# Reading side-chain replacements in a minibinder against a DUF2889 protein

The target, a DUF2889 domain-containing protein from Geobacteraceae: MTNLMDGFQRDISYRIGRHGDGRLLLSATMRDRYHDIVLEVLVLEDTLVIDGITAEFRRCPTGECRFATLRLQQLAGTTIGKGLNRRIMEALGGESGCGNLRNLLLGLLPLAMNLKAAEGFEDEEAMMDNIREQLRGTCAGYPRRSDGGAERA

The starting 67-residue minibinder: GLSFKEFLATPDGQIVRRLMWIEVLNPPAYRNLGITKSEFEKLIDFIYDEDYESAVKLYKEIEKRNQ

Backbone model:
Amino acid sequence: MTNLMDGFQRDISYRIGRHGDGRLLLSATMRDRYHDIVLEVLVLEDTLVIDGITAEFRRCPTGECRFATLRLQQLAGTTIGKGLNRRIMEALGGESGCGNLRNLLLGLLPLAMNLKAAEGFEDEEAMMDNIREQLRGTCAGYPRRSDGGAERA
Amino acid sequence: GLSFKEFLATPDGQIVRRLMWIEVLNPPAYRNLGITKSEFEKLIDFIYDEDYESAVKLYKEIEKRNQ
């Protein structure tokens, strides 16, 4: 007949923001039929060191995910970019981890990398010029330059 | 040596920046560069580990293979 998961919807949100005290706040949420998860990472802006990390399971199918949140403390004091992906897998991988919490946290890595990729640009126009150059030809949104140019990559 | 900002301005640094832009803006685009999923995961892992030398080396090997 029909699959019981027909109509299942999962919403995931990632955000770069600021905490009221000036630290960066990287946040993620997951909401679906079985989960309501909020993950928050406080980051020291100048050093990109994780200053605090918390997760809240407002809804989940099992209570055991709360034990995985205790492992998040292994990430406090680490620098975003210095083996962060490996440390996330070490902290939240395997039998004692939480796959959804791990996936949410791994989804935050691109936000951290946004900060690193944007390093050194003076304004958005300069950054967009670099993006267009670096991504030229990788998808329809970044078309190759028209033929007849003097510029080569 | 070079600061991170200065490194990113070098040719090798621009390879790293390209990979970062792909990861943050449109990860599936790696396919259009002839990079496998496994290779892309490894490249990004190197970048997060700040092992830029290994990332650049692997990227250049892939580039040569695809010529």
């Amino acid at each position: 007949m029909t699959n019981l998961m027909d109509g299942f919807q999962r919403d995931i949100s990632y955000r770069i923001g600021r905490h009221g005290d000036g630290r960066l706040l990287l946040s993620a949420t997951m909401r679906d039929r079985y989960h309501d998860i909020v993950l928050e990472v406080l980051v020291l802006e100048d050093t990109l060191v994780i200053d605090g990390i918390t997760a809240e399971f407002r809804r989940c199918p099992t209570g055991e995910c709360r034990f995985a949140t205790l492992r998040l403390q292994q990430l406090a004091g680490t620098t975003i970019g210095k083996g962060l992906n490996r440390r996330i897998m070490e902290a939240l991988g395997g039998e004692s981890g939480c796959g959804n919490l791990r996936n949410l946290l791994l989804g935050l890595l691109p936000l951290a990398m946004n900060l690193k990729a944007a390093e050194g640009f003076e304004d958005e126009e300069a950054m967009m010029d670099n993006i267009r150059e670096q991504l030229r030809g990788t998808c329809a949104g970044y078309p190759r330059r028209s033929d007849g140019g003097a510029e080569r990559a | 040596g070079l600061s991170f900002k200065e490194f990113l301005a070098t040719p090798d640094g621009q390879i790293v920046r390209r990979l970062m832009w792909i990861e943050v803006l449109n990860p599936p685009a790696y396919r259009n560069l002839g990079i496998t999923k496994s290779e892309f995961e490894k490249l990004i892992d190197f970048i997060y580990d700040e092992d830029y030398e290994s990332a650049v080396k692997l990227y250049k090997e892939i580039e040569k293979r695809n010529q």

The target site combines a helical surface, including M113, K116, I131 and L135, with loops around G81, E119 and T138. Target residues are marked as such or numbered above 67; the rest are the binder's. Every structure and binding outcome here is computed, and nothing has been measured.

Each design is compared with the parent sequence, the best so far, and its replacements carry forward only if it comes out ahead.

## F4Y and Y48F

F4 rests against target K116 and E119, and Y48 against G81 and M113. What happens when one ring gains a hydroxyl and the other loses one?

Prediction: Affinity increases, and both replacements are kept. Y4 adds a hydrogen bond to the K116 backbone, while F48 also reaches I80. Either could account for the gain.

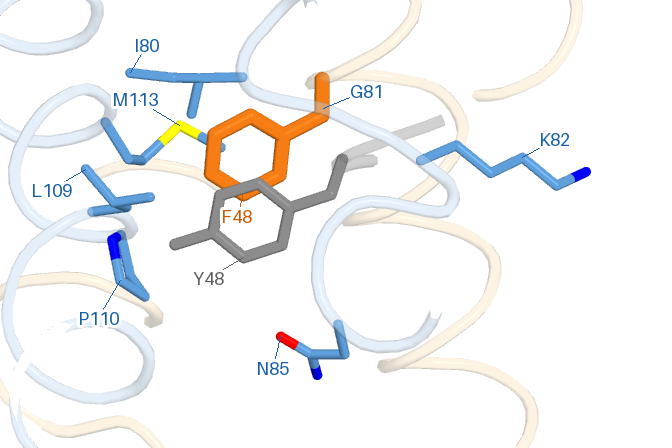
Y48F near target I80, G81 and M113, with the old side chain gray, the new one orange and target residues blue. Throughout, dashed lines are the polar contacts of just the one model drawn; a bond that most other predictions lack is treated as absent in the text.

## V24P and I44V

V24, in helix 2, packs against target M113 and N114, while I44 grazes M113. How do proline and a shorter side chain fare?

Prediction: The calculation strongly disfavors them and yields no reliable complex. Proline lacks a backbone NH and may disrupt the helix.

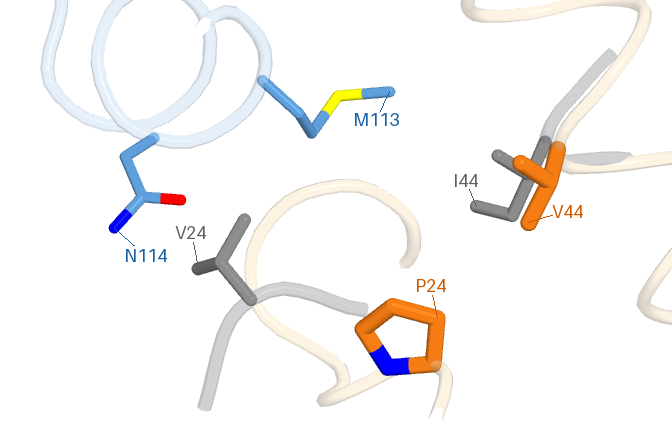
V24P and I44V, overlaid on the parent's pose, with target M113 and N114.

## R18Y, L25I and D45G

R18 hydrogen-bonds to the backbone of target Q134, L25 contacts I131 and L135, and D45 meets K82. What does this trio do?

Prediction: Binding is reduced. Y18 and I25 find additional neighbors, but G45 leaves K82, and the hydrogen bonds from position 18 and the Q14 side chain disappear. A new Q14 backbone bond apparently does not compensate.

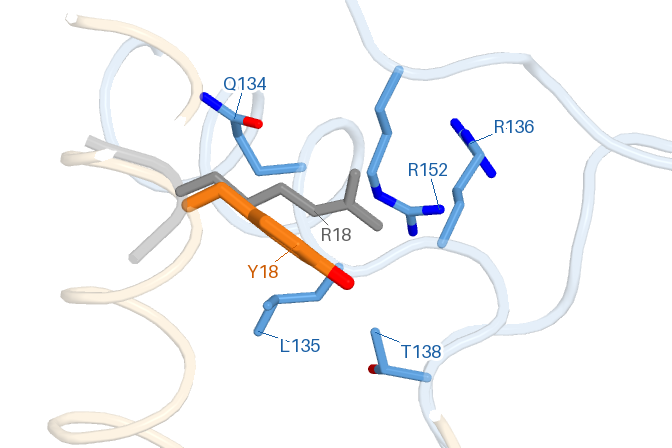
R18Y with target Q134, L135 and R152.

## K5R, Q14I and L25E

K5 touches target G120, Q14 hydrogen-bonds to N130 and Q134, and L25 covers I131 and L135. Does redistributing polar groups help?

Prediction: Affinity decreases. R5 forms a salt bridge with E119 and E25 bonds to Y142, but I14 bonds only through its backbone, and E25 loses I131. Charge beside a nonpolar patch may add to the cost.

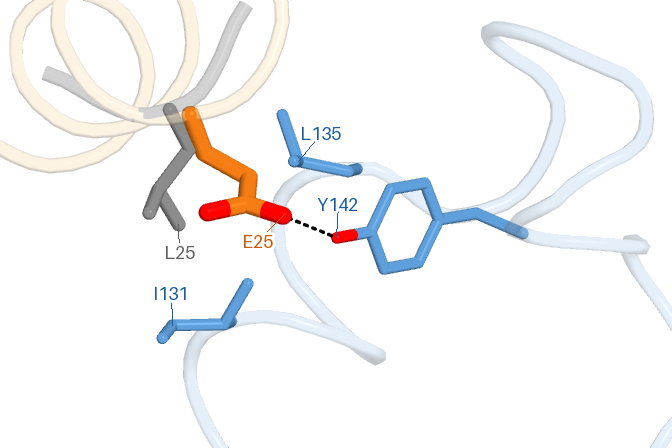
L25E with target I131, L135 and Y142.

## Q14N, E23R and L33G

Q14 links target N130 and Q134, E23 brushes M113, and L33 lies against T138. What follows from a shorter amide, a reversed charge and a glycine?

Prediction: A large reduction in affinity is expected. R23 packs against M113, but N14 seems too short to keep either hydrogen bond. G33 loses T138 and may loosen helix 3.

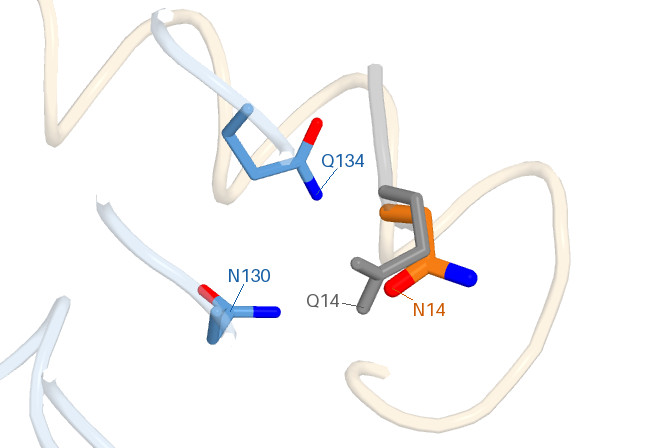
Q14N with target N130 and Q134.

## D49G and E50V

D49 hydrogen-bonds to the backbone of target K82, and E50 forms a salt bridge with K116. What if both acids go?

Prediction: Binding is sharply reduced, with no dependable pose. Lost polar contacts or a disturbed end of helix 4 could be responsible.

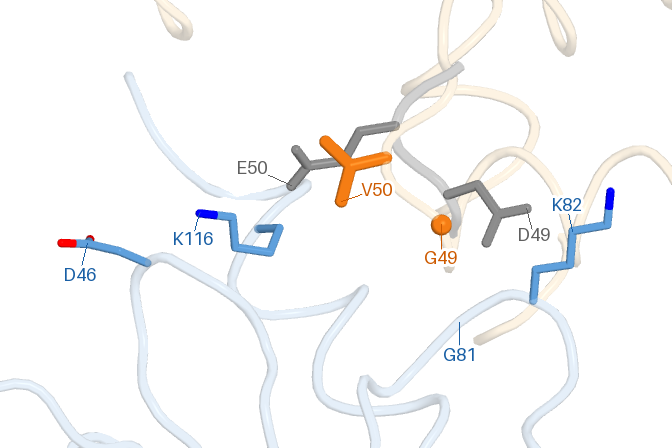
D49G and E50V with target G81, K82 and K116.

## Y4L, P27H and F48Y

Y4 bonds to the backbone of target K116, P27 has no steady target partner, and F48 contacts I80, G81 and M113. How does this combination compare?

Prediction: It is heavily disfavored, and its placement is uncertain. Leucine cannot supply Y4's hydrogen bond, and the other replacements may contribute too.

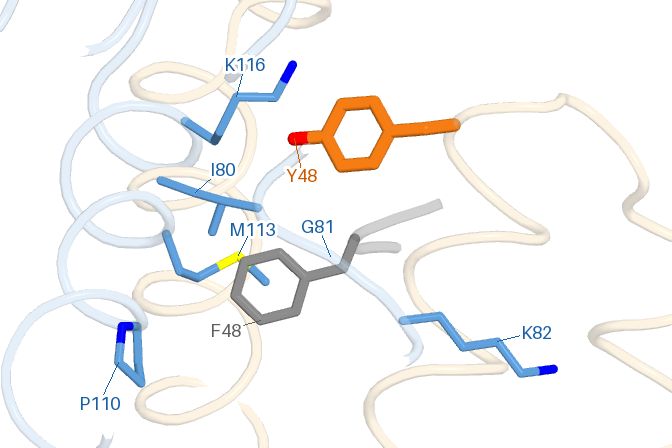
F48Y, overlaid on the parent's pose, with target I80, G81 and M113.

## N32Q and F48W

N32 hydrogen-bonds to the backbone of target T138, while F48 sits against I80, G81 and M113. Is there room for larger side chains?

Prediction: Binding is improved, giving a new parent sequence. Q32 trades the hydrogen bond for packing against T138. W48 adds target L48, P110, A112 and K116, suggesting that its broader ring fills this largely nonpolar pocket better.

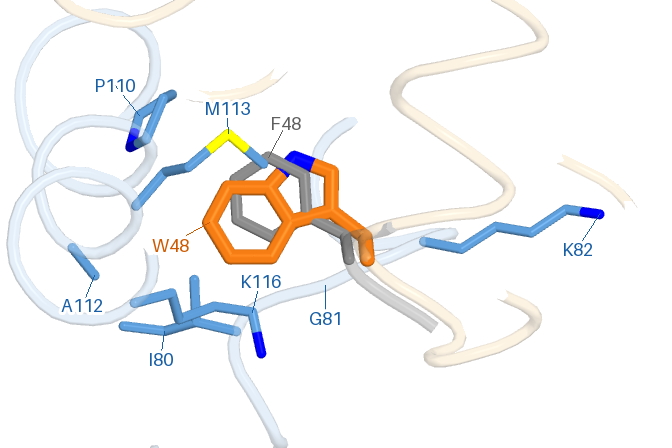
F48W with target I80, G81, P110, A112, M113 and K116.

## K5R, E23V and A29R

K5 meets target G120, E23 meets M113, and A29 meets T138. What do two arginines and a valine bring?

Prediction: Affinity decreases steeply, although R5 pairs with E119 and R29 reaches C139. V23 leaves M113 and Y52 loses its bond to K116, but these contacts do not clearly explain so large a drop.

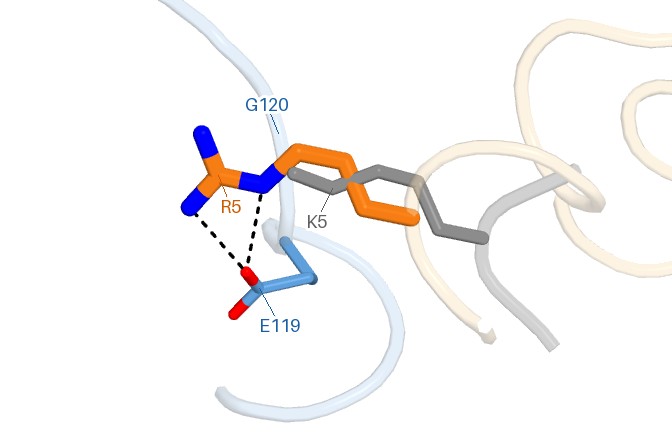
K5R with target E119 and G120.

## E6D and W48F

E6 makes no lasting target contact, whereas W48 spans the pocket around target I80, P110 and M113. What does shrinking both do?

Prediction: The calculation disfavors it. D6 also makes no steady contact, and F48 retains only I80, G81 and M113. Ring size is the likelier cause.

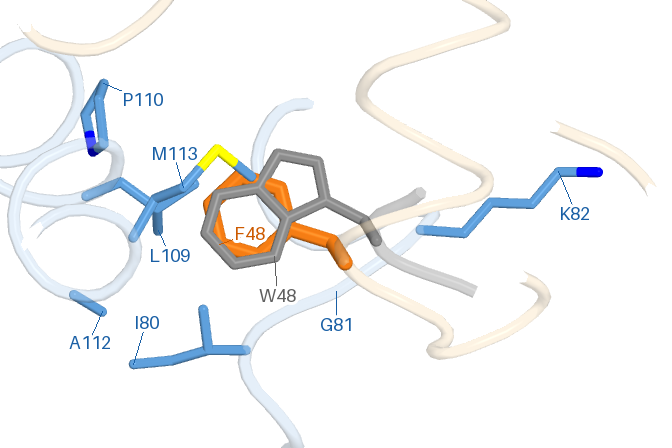
W48F with target I80, G81, P110 and M113.

## Q14M, N26L and D45E

Q14 bonds to target N130 and Q134, N26 skims C139, and D45 touches K82. How do two nonpolar residues and a longer acid perform?

Prediction: They are expected to reduce affinity. L26 packs against C139 and Y142, but E45 loses K82, and M14 lacks the amide that served N130 and Q134.

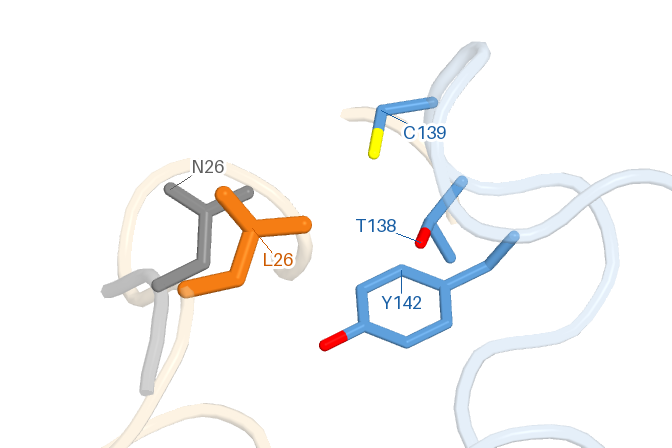
N26L with target T138, C139 and Y142.

## K5V, E23L and E50G

K5 contacts target G120, E23 contacts M113, and E50 now only grazes K116. What comes of removing three charges?

Prediction: Affinity increases, and all three join the parent sequence. V5 keeps G120, L23 only brushes M113, and G50 has no steady partner. Elsewhere, W21 regains L135 and I47 regains M113, while other contacts fade. Better seating of the nonpolar core is possible, but the cause is unclear.

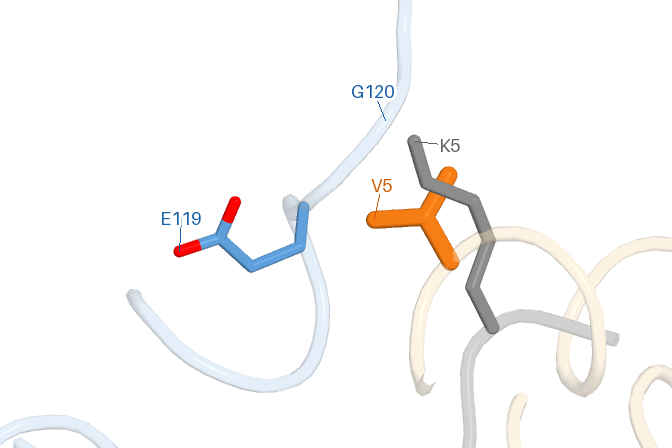
K5V with target E119 and G120.

## R18T, W21I and V24N

In helix 2, R18 bonds to target Q134, and V24 contacts M113 and N114. W21 bonds to N130 and nestles among A117, F121, M127, I131 and L135. What happens when all three change?

Prediction: Binding is greatly reduced, and no convincing pose emerges. Losing the broad tryptophan ring is a plausible cause, though it is not tested alone.

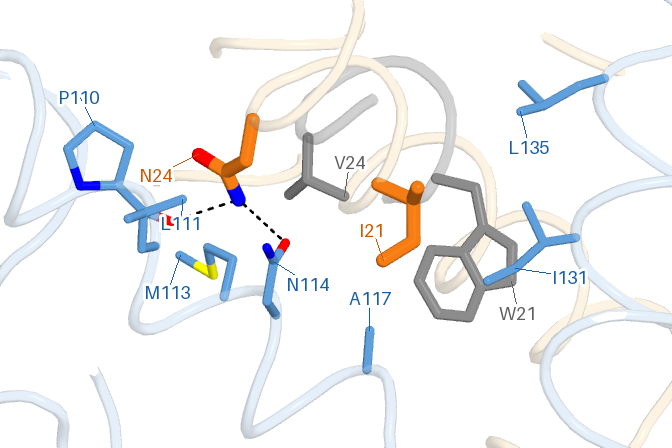
W21I and V24N with target M113, N114, A117, I131 and L135.

## V24T, L25A and Y52E

V24 lies against target M113 and N114, L25 against I131 and L135, and Y52 just reaches K116. Does a less hydrophobic surface suit the site?

Prediction: Affinity decreases markedly. T24 adds a hydrogen bond to N114, but A25 hardly reaches L135, E52 has no steady partner, and Y4 loses its bond to K116. Thinner nonpolar packing probably contributes.

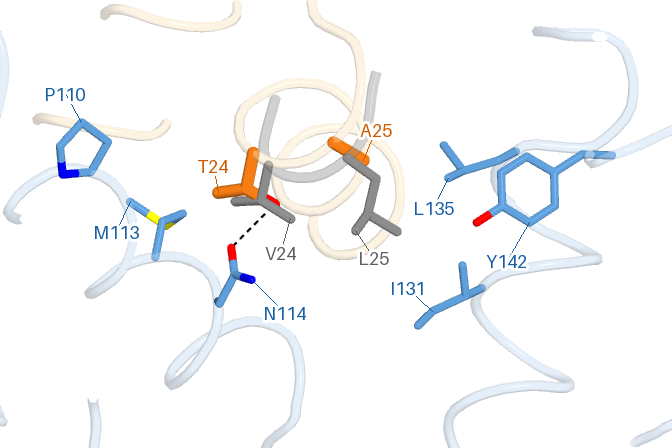
V24T and L25A with target M113, N114, I131 and L135.

## Y4D and Q32T

Y4 bonds to target K116 and packs against it and E119, while Q32 touches T138. How do smaller polar residues compare?

Prediction: They are strongly disfavored. T32 keeps T138, but D4 makes no steady contact and V5 loses G120. Helix 1 seems to lose its anchor, perhaps also through repulsion from E119.

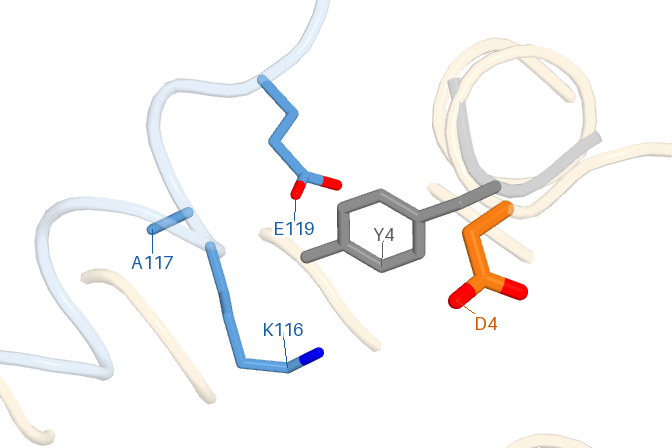
Y4D with target K116, A117 and E119.

## R18K and W48R

R18 bonds to the backbone of target Q134, and W48 fills the pocket by I80 and M113. What do lysine and arginine offer here?

Prediction: Affinity is expected to fall substantially. K18 touches Q134 without the hydrogen bond, and R48 retains only G81. A flexible, charged chain is probably a poor match for this pocket.

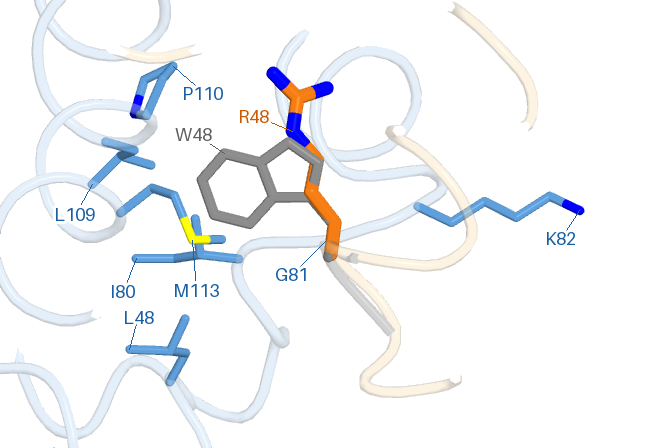
W48R with target L48, I80, G81, P110 and M113.

## R18H and I47A

R18 bonds to the backbone of target Q134, and I47 leans on M113. What is the effect of shortening both?

Prediction: Binding is severely reduced, leaving no trustworthy pose. Histidine may fall short of Q134, and alanine offers M113 less surface.

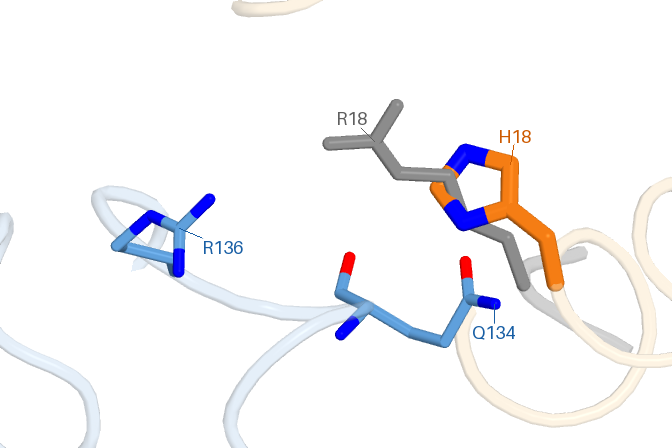
R18H with target Q134 and R136.

## The resulting binder and the target's preferences

The best design overall: GLSYVEFLATPDGQIVRRLMWILVLNPPAYRQLGITKSEFEKLIDFIWDGDYESAVKLYKEIEKRNQ

It carries F4Y, K5V, E23L, N32Q, Y48W and E50G. Its modelled interface is confident, and its predicted binding is greatly improved over the start.

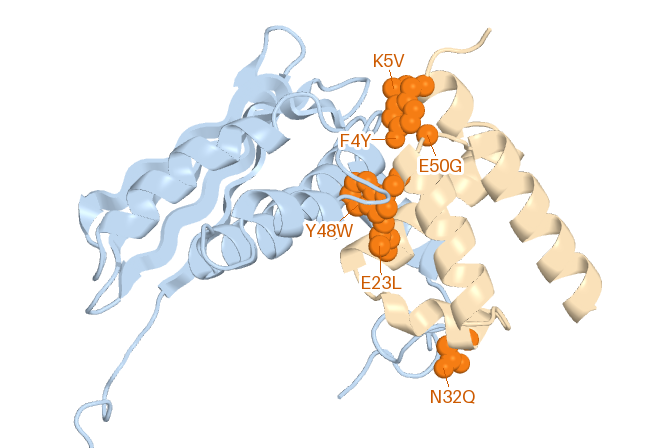
The whole final complex, with the target pale blue, the binder pale orange and side chains that differ from the start as orange spheres.

Because every design combines replacements, the lessons for single positions are inferences. The predictions favor two tryptophan anchors: W21 among target A117, M127, I131 and L135, and W48 in the pocket by I80, P110 and M113. Nonpolar M20, V24 and I47 surround target M113, while L25 covers I131 and L135.

Around that core, they favor side chains long enough to make specific hydrogen bonds: Y4 to the K116 backbone, Q14 to N130 and Q134, and R18 to the Q134 backbone. R17, never varied, bonds to the backbones of A117 and E119. Positions 5, 23 and 50 can do without charge.

The calculations advise against shrinking the anchors, putting charge at 25 or 48, placing proline within helix 2, and trading away those hydrogen bonds for extra contacts at the rim.